# Nanobody recognition of a DUF3892 protein

The target is a DUF3892 domain-containing protein from Nitrososphaerota, possibly one domain of a longer chain.

Target sequence: MTKWADFLISAVRYSPDRKHIEEMKQHEDNEGIPGNESVVNRQTVADGVKKGKTYMTVFSSGTNWRIGSRVRRFIVDGNYYLRVDKNKVDRDNLGTLPEF

Starting nanobody (VHH): QVQLQESGGGLVQAGGSLRLSCAASGRTDSIYLMGWFRQAPGTEREFVAAIWTRSGSTYYADSVKGRFTISIDKAKNTVYLQMNSLKPEDTAVYYCAALTSGSTGGEYSYWGQGTQVTVSS

In silico complex, binder last:
């Protein structure tokens, strides 16, 4: 099986004001199967993306996994944000990932 | 479903205090975050405060830190917002919101109907 990305993101925790990601559930990509889960903070993923690591969202469906969208990093008014869409707005959003 | 009912709003002079309540009913076992938002006429709804229902950890907007305190009575499924040192700019409709397990997209799942707080100078 082919790897989807360097890392896979299965869940997200937003700040209570809903503007920023606080934490994410991250996995190694074991040739299309999410590996060991770890909880990582916003800065870790942002730094990884900046260094050229690929991050893809993934969704559980029973015993199977479905690939989602690429996590992108962009700058608005000197601040970075993480999104899976192409909107360059001052708010993080990883789409329809479940919250933990 | 979850229903949220706010109470405790009213008219108060600047420098005064009010305590808002938000009672949750229905399928409340899935709620893990509750909070308050407010909206003044002609403005967008803004975040005020929230509490994680299991840990009791709190989170505040900068504009209310040190003046407002959020708390929870887990037995009554009720969240309180103690508002001290009130200012005219705190005048707004205050909405209770709840986030339940299984929510997606970064939005709160349920909203109350609101309670008016008016702070006169």
């Amino acid at each position: 099986m082919t790897k989807w990305a360097d890392f896979l993101i299965s869940a997200v925790r937003y700040s209570p004001d809903r503007k920023h990601i606080e934490e994410m559930k991250q996995h190694e990509d074991n040739e299309g199967i999410p590996g060991n889960e770890s909880v990582v903070n916003r800065q870790t993923v942002a730094d990884g993306v900046k260094k050229g690591k690929t991050y893809m969202t993934v969704f559980s469906s029973g015993t199977n996994w479905r690939i989602g969208s690429r996590v992108r990093r962009f700058i608005v008014d000197g601040n970075y944000y993480l999104r899976v869409d192409k909107n360059k707005v001052d708010r993080d959003n990883l789409g329809t990932l479940p919250e933990f | 479903q979850v229903q949220l009912q706010e109470s405790g709003g009213g008219l108060v002079q600047a420098g005064g205090s009010l305590r808002l309540s938000c009672a949750a009913s229905g399928r409340t076992d899935s709620i893990y975050l509750m909070g308050w938002f407010r909206q003044a006429p002609g403005t967008e709804r803004e975040f005020v405060a929230a509490i994680w229902t299991r840990s009791g950890s709190t989170y505040y907007a900068d504009s209310v830190k040190g003046r407002f305190t959020i708390s929870i009575d887990k037995a009554k499924n009720t969240v309180y917002l103690q508002m001290n040192s009130l200012k005219p700019e705190d005048t707004a409709v205050y909405y209770c919101a709840a986030l339940t397990s299984g929510s997606t997209g970064g939005e709160y799942s349920y909203w109350g109907q609101g309670t008016q707080v008016t702070v006169s100078s």

The site spans two target loops. The Pro16–Asp17–Arg18 loop meets binder Leu33, Phe47, Ala50, Trp52, Tyr59, Gly106 and Tyr108, while the Gly95–Glu99 stretch lies beside the binder's CDR3. Numbering is sequential along each chain, not by an antibody scheme.

Every structure and effect on binding here comes from computation rather than experiment. Each step makes substitutions in the baseline, the best binder so far, and is compared with it.

## Step 1: Y59E, G105A, Y108P

Think of this trio as a large downgrade to predicted binding, with no reliable pose. In the baseline, both tyrosines rest on target Pro16, and Tyr108 also hydrogen-bonds to its backbone. Losing both rings and bringing a carboxylate near target Asp17 may be costly, though the substitutions cannot be judged separately.

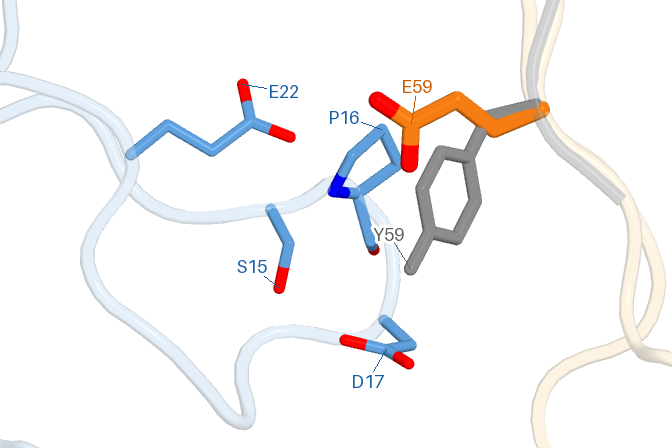
Y59E laid onto the earlier pose near target Pro16 and Asp17, with the old side chain gray, the new orange and target residues blue. Each close-up shows one of several predicted models, with close polar atoms joined by dashes; the text counts only contacts that most of the models share.

## Step 2: G105K, G106M

On the matter of G105K with G106M, predicted binding suffers badly, and no dependable complex emerges. Binder Gly105 grazes target Asn93 and Gly95–Leu97, while Gly106 hydrogen-bonds through its backbone to target Arg18. Long side chains may crowd this close approach.

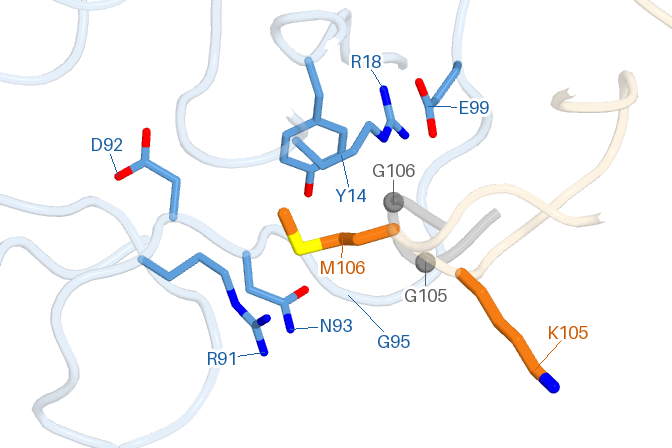
G105K and G106M with target Tyr14, Arg18, Asn93 and Gly95.

## Step 3: L99M

Checked in silico, L99M looks like a downgrade. Binder Leu99 only brushes target Arg18 and Glu99, whereas the flexible methionine settles against Arg18. That firmer contact does not explain the loss.

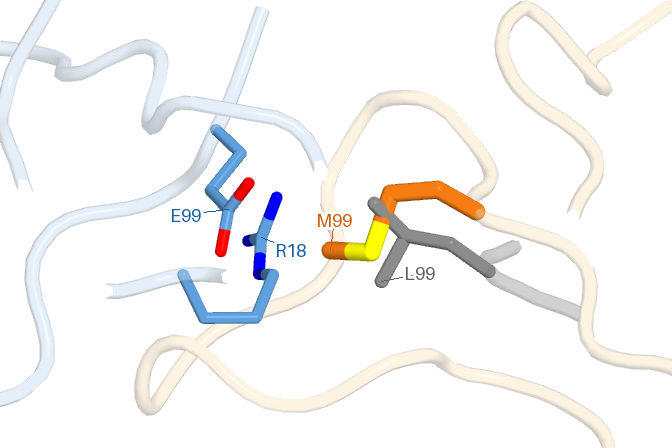
L99M with target Arg18 and Glu99.

## Step 4: Y32W, L99Q

Under Y32W and L99Q, predicted binding is essentially unaffected, so the baseline stands. Both original residues merely graze target Glu99. Binder Trp32 now lies against target Glu99 and Phe100, and the amide of binder Gln99 hydrogen-bonds to Glu99, yet these additions bring no net benefit.

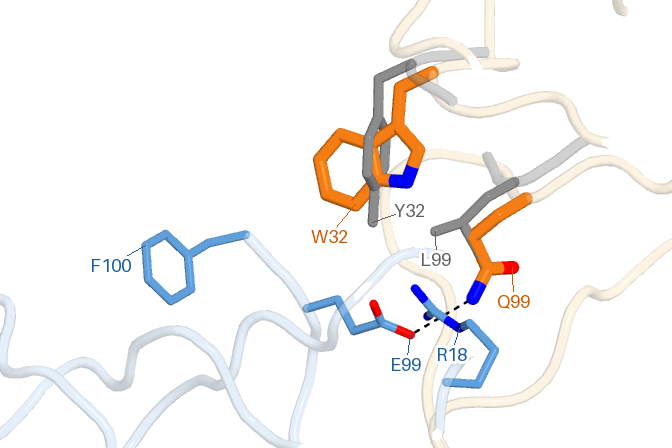
Y32W and L99Q with target Arg18, Glu99 and Phe100.

## Step 5: G56A, L99V, S103G

Where these three substitutions are made, predicted affinity slips. Binder position 56 has no lasting target contact either way, and Val99 touches as lightly as leucine. Binder Gly103 forms a main-chain hydrogen bond with target Glu99, which serine only skimmed. The contacts leave the decline unexplained.

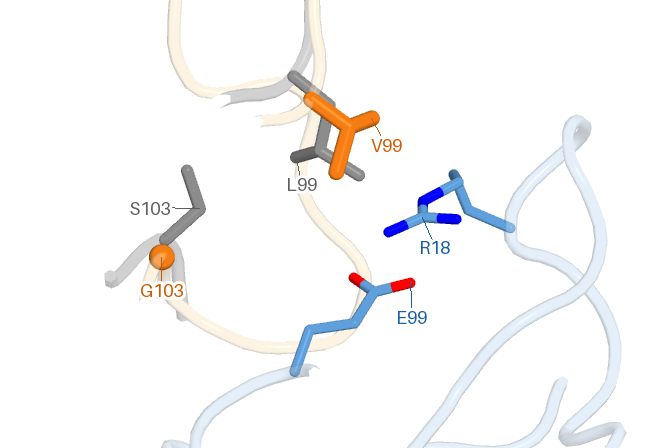
S103G and L99V with target Arg18 and Glu99.

## Step 6: S103I, T104S, G105R

Think of this set as a downgrade to modelled binding. Binder Ile103 leans on target Thr96 and Pro98, Ser104 trades threonine's Thr96 contact for a hydrogen bond to Glu99, and Arg105 meets Thr96 while its backbone bonds to Asn93. A large residue can evidently fit at 105, but perhaps only in a less favorable CDR3 arrangement.

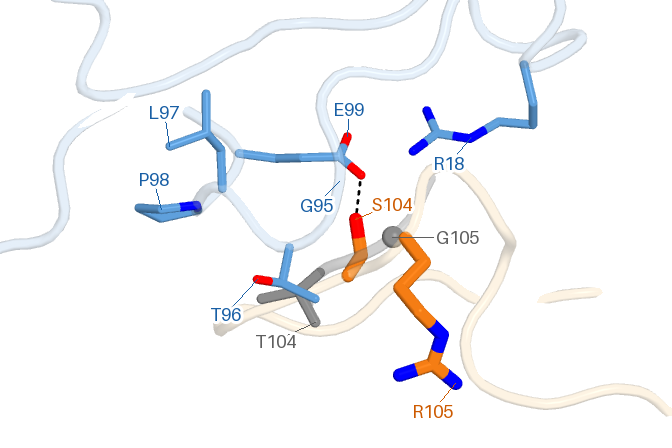
T104S and G105R with target Thr96, Leu97, Pro98 and Glu99.

## Step 7: Y59G

On the matter of Y59G, predicted binding suffers. The binder's tyrosine covers target Pro16 and Asp17, whereas glycine scarcely reaches Pro16. Binder Leu33 and Tyr108 also lose their packing on that proline. Aromatic faces suit proline rings, and this one appears to seat the target loop for its neighbors.

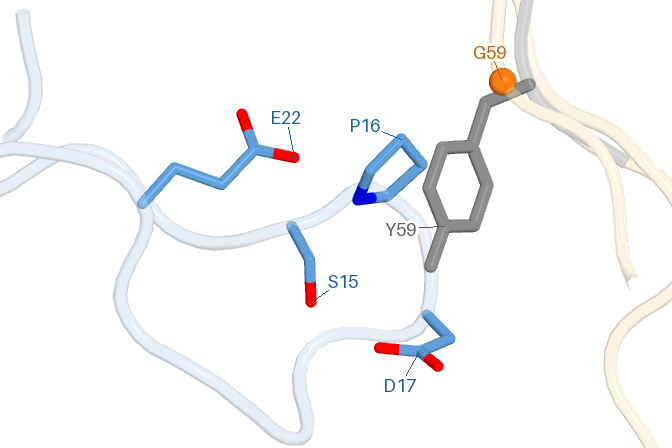
Y59G with target Ser15, Pro16, Asp17 and Glu22.

## Step 8: G105T, G106W

Checked in silico, this pair looks like a severe downgrade and yields no trustworthy pose. A branched residue and a bulky ring replace the binder glycines beside target Gly95 and Arg18. As in step 2, limited room or restricted backbone angles could be responsible.

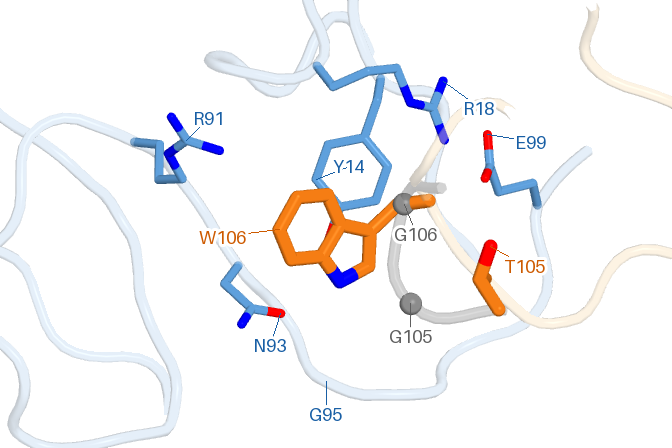
G105T and G106W with target Tyr14, Arg18, Asn93 and Gly95.

## Step 9: Y32S

Under Y32S, predicted binding is better, and this variant becomes the baseline. The CDR1 tyrosine only grazes target Glu99, and serine makes no lasting contact. The gains lie in CDR3: binder Gly102 and Ser103 form main-chain hydrogen bonds with target Glu99, and Thr104 reaches Leu97. Removing the ring probably lets CDR3 settle along the target loop.

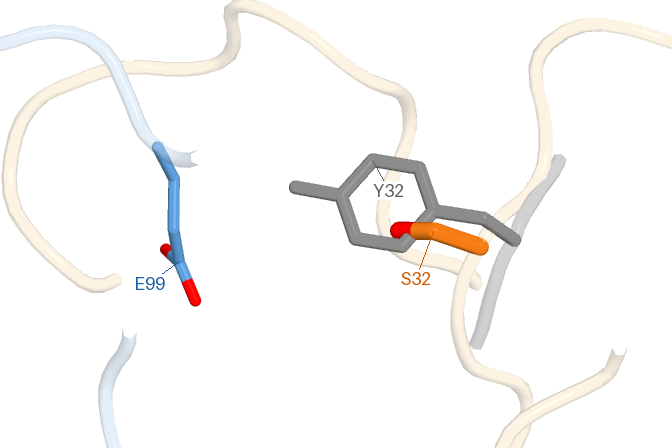
Y32S with target Glu99.

## Step 10: L33I, L99V, S103R

Where these substitutions are made, predicted affinity falls steeply and the pose becomes uncertain. All three alter working contacts: binder Leu33 sits on target Pro16, Leu99 now rests on target Glu99, and Ser103 bonds to that glutamate's backbone. Branching near the main chain or arginine's bulk may spoil the fit.

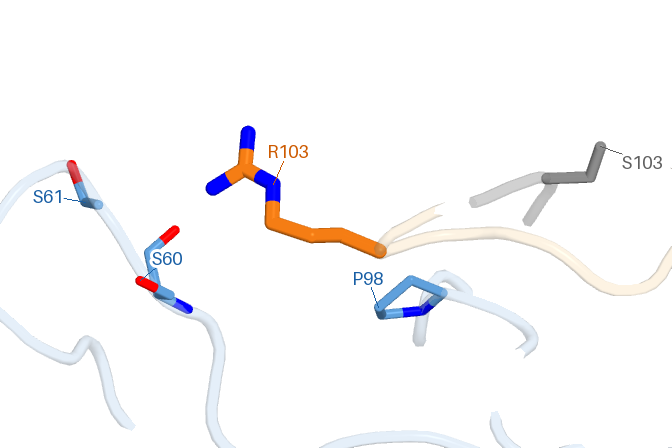
S103R laid onto the earlier pose near target Ser60, Ser61 and Pro98.

## Step 11: W52Y, T104R

Think of W52Y with T104R as an upgrade to predicted binding; both are carried forward. Binder Tyr52 keeps tryptophan's contact with target Pro16 but not Arg13, and Tyr59 lets go of Asp17. Binder Arg104 retains threonine's packing on target Thr96 and Leu97, adds Pro98, and hydrogen-bonds to the Thr96 backbone. Arginine's long stem and donor tip plausibly suit this loop, although neither substitution is tested alone.

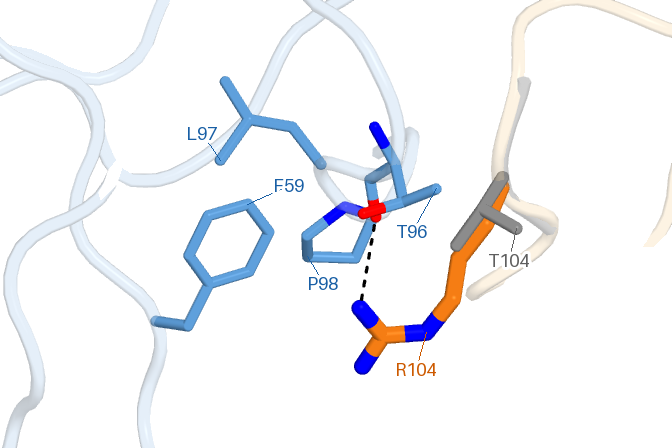
T104R with target Phe59, Thr96, Leu97 and Pro98.

## Step 12: T100A, S103A, S109N

On the matter of this trio, predicted binding improves, and all three enter the baseline. Binder positions 100 and 109 have no persistent target contact before or after, and Ala103 preserves the main-chain bond to target Glu99. Binder Gly105 gains a main-chain bond with target Leu97, while Gly102 loses its bond and Arg104 stops packing on Thr96 and Leu97. The benefit may come from a shift in how CDR3 lies.

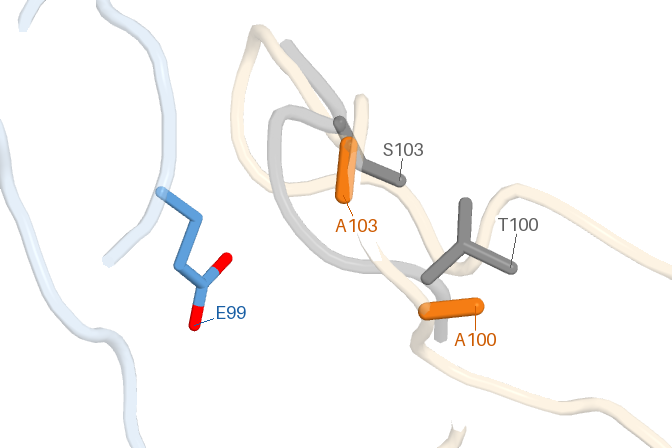
S103A and T100A with target Glu99.

## Step 13: R54S

Checked in silico, R54S looks like a wash and is not kept. Neither arginine nor serine holds a contact with the target, consistent with a CDR2 position outside the interface.

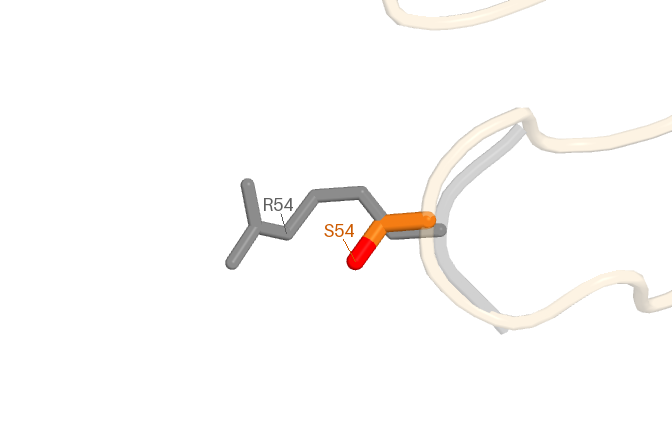
R54S, with no target residue near enough to draw.

## Step 14: A103L, R104A, G106D

Under these substitutions, predicted binding is far worse. Binder Leu103 keeps the main-chain bond to target Glu99, and Gly102 regains its own. However, Ala104 only rests on target Thr96, giving up arginine's hydrogen bond and Pro98 contact. Binder Asp106 lies against target Tyr14 in place of glycine's bond to Arg18. These losses probably outweigh the gains.

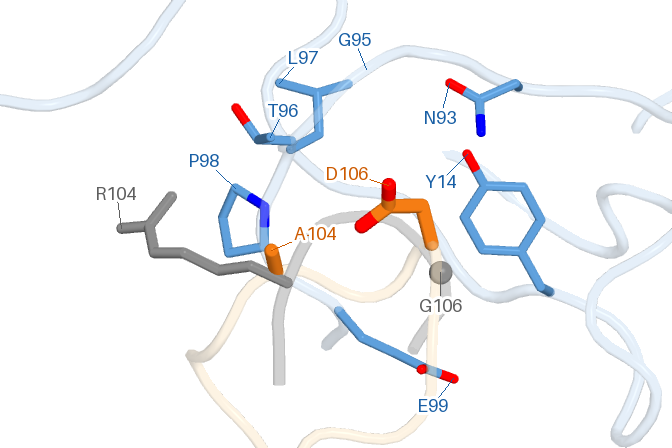
G106D and R104A with target Tyr14, Thr96, Leu97 and Pro98.

## Step 15: Y52L, Y59M, G105R

Where these three are made, predicted affinity drops sharply, leaving no credible pose. Both binder tyrosines flank target Pro16, and in this baseline Tyr52 also hydrogen-bonds to Glu22. Leucine and methionine offer neither rings nor hydroxyls, and arginine may disturb the pairing of binder Gly105 with target Leu97.

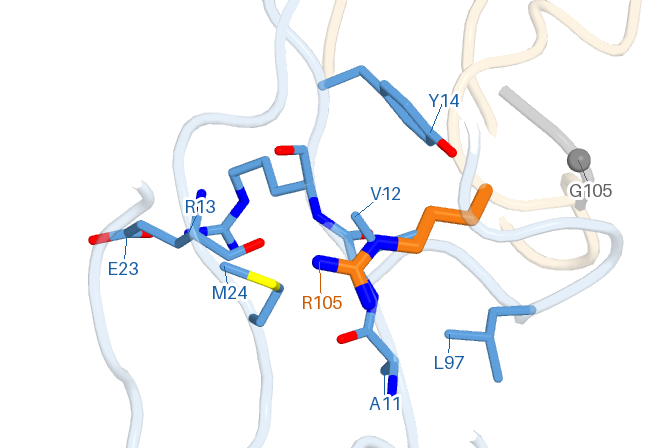
G105R laid onto the earlier pose near target Arg13, Tyr14 and Leu97.

## Step 16: A100L, R104T

Think of this pair as a downgrade to computed binding. Binder Leu100, like alanine, has no stable target contact. Thr104 packs along target Thr96–Pro98 but lacks arginine's hydrogen bond. Binder Gly105 switches its backbone bonding from target Leu97 to Asn93 and Gly95, and binder Leu99 moves from target Glu99 to Arg18. With step 11, this suggests, without proving, that arginine helps align CDR3.

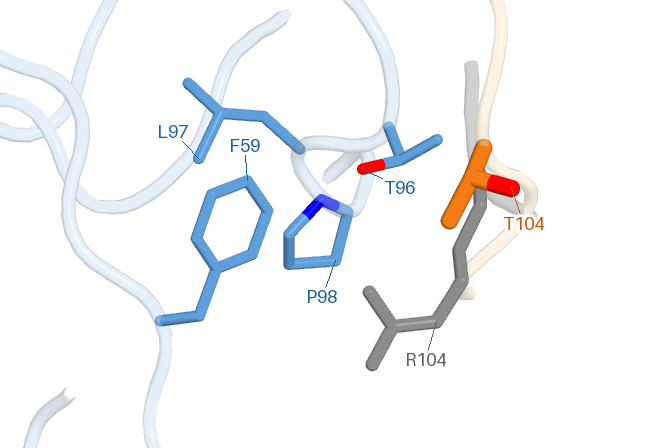
R104T with target Phe59, Thr96, Leu97 and Pro98.

## The resulting design

The best design is the step 12 baseline, carrying Y32S, W52Y, T100A, S103A, T104R and S109N. Its predicted binding is far better than the starting nanobody's, and its interface is modelled with confidence.

Final sequence: QVQLQESGGGLVQAGGSLRLSCAASGRTDSISLMGWFRQAPGTEREFVAAIYTRSGSTYYADSVKGRFTISIDKAKNTVYLQMNSLKPEDTAVYYCAALASGARGGEYNYWGQGTQVTVSS

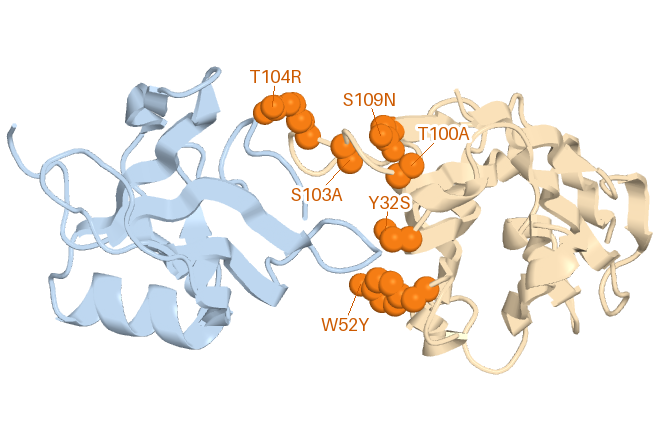
The final complex, with the target pale blue, the binder pale orange and side chains that differ from the start as orange spheres.

## What this target wants

The predictions favor a largely aromatic cradle for target Pro16, built from binder Leu33, Phe47, Tyr52, Tyr59 and Tyr108. The tyrosines at 52 and 108 add hydrogen bonds to target Glu22 and the Pro16 backbone.

Along the other target loop, they favor backbone pairing: a small binder residue at 103 against Glu99, and Gly105 against Leu97. Between them, Arg104 bonds to the Thr96 backbone and covers Pro98. Binder Gly106 holds target Arg18, binder Leu99 rests on target Glu99, and a small serine at 32 appears to give CDR3 room.

The predictions disfavor stripping rings from the cradle or replacing either glycine at 105 and 106, although those glycines are only ever changed alongside other residues. Extra side-chain contacts alone are a poor guide, since the favored designs seem to depend on how the CDR3 backbone meets the target.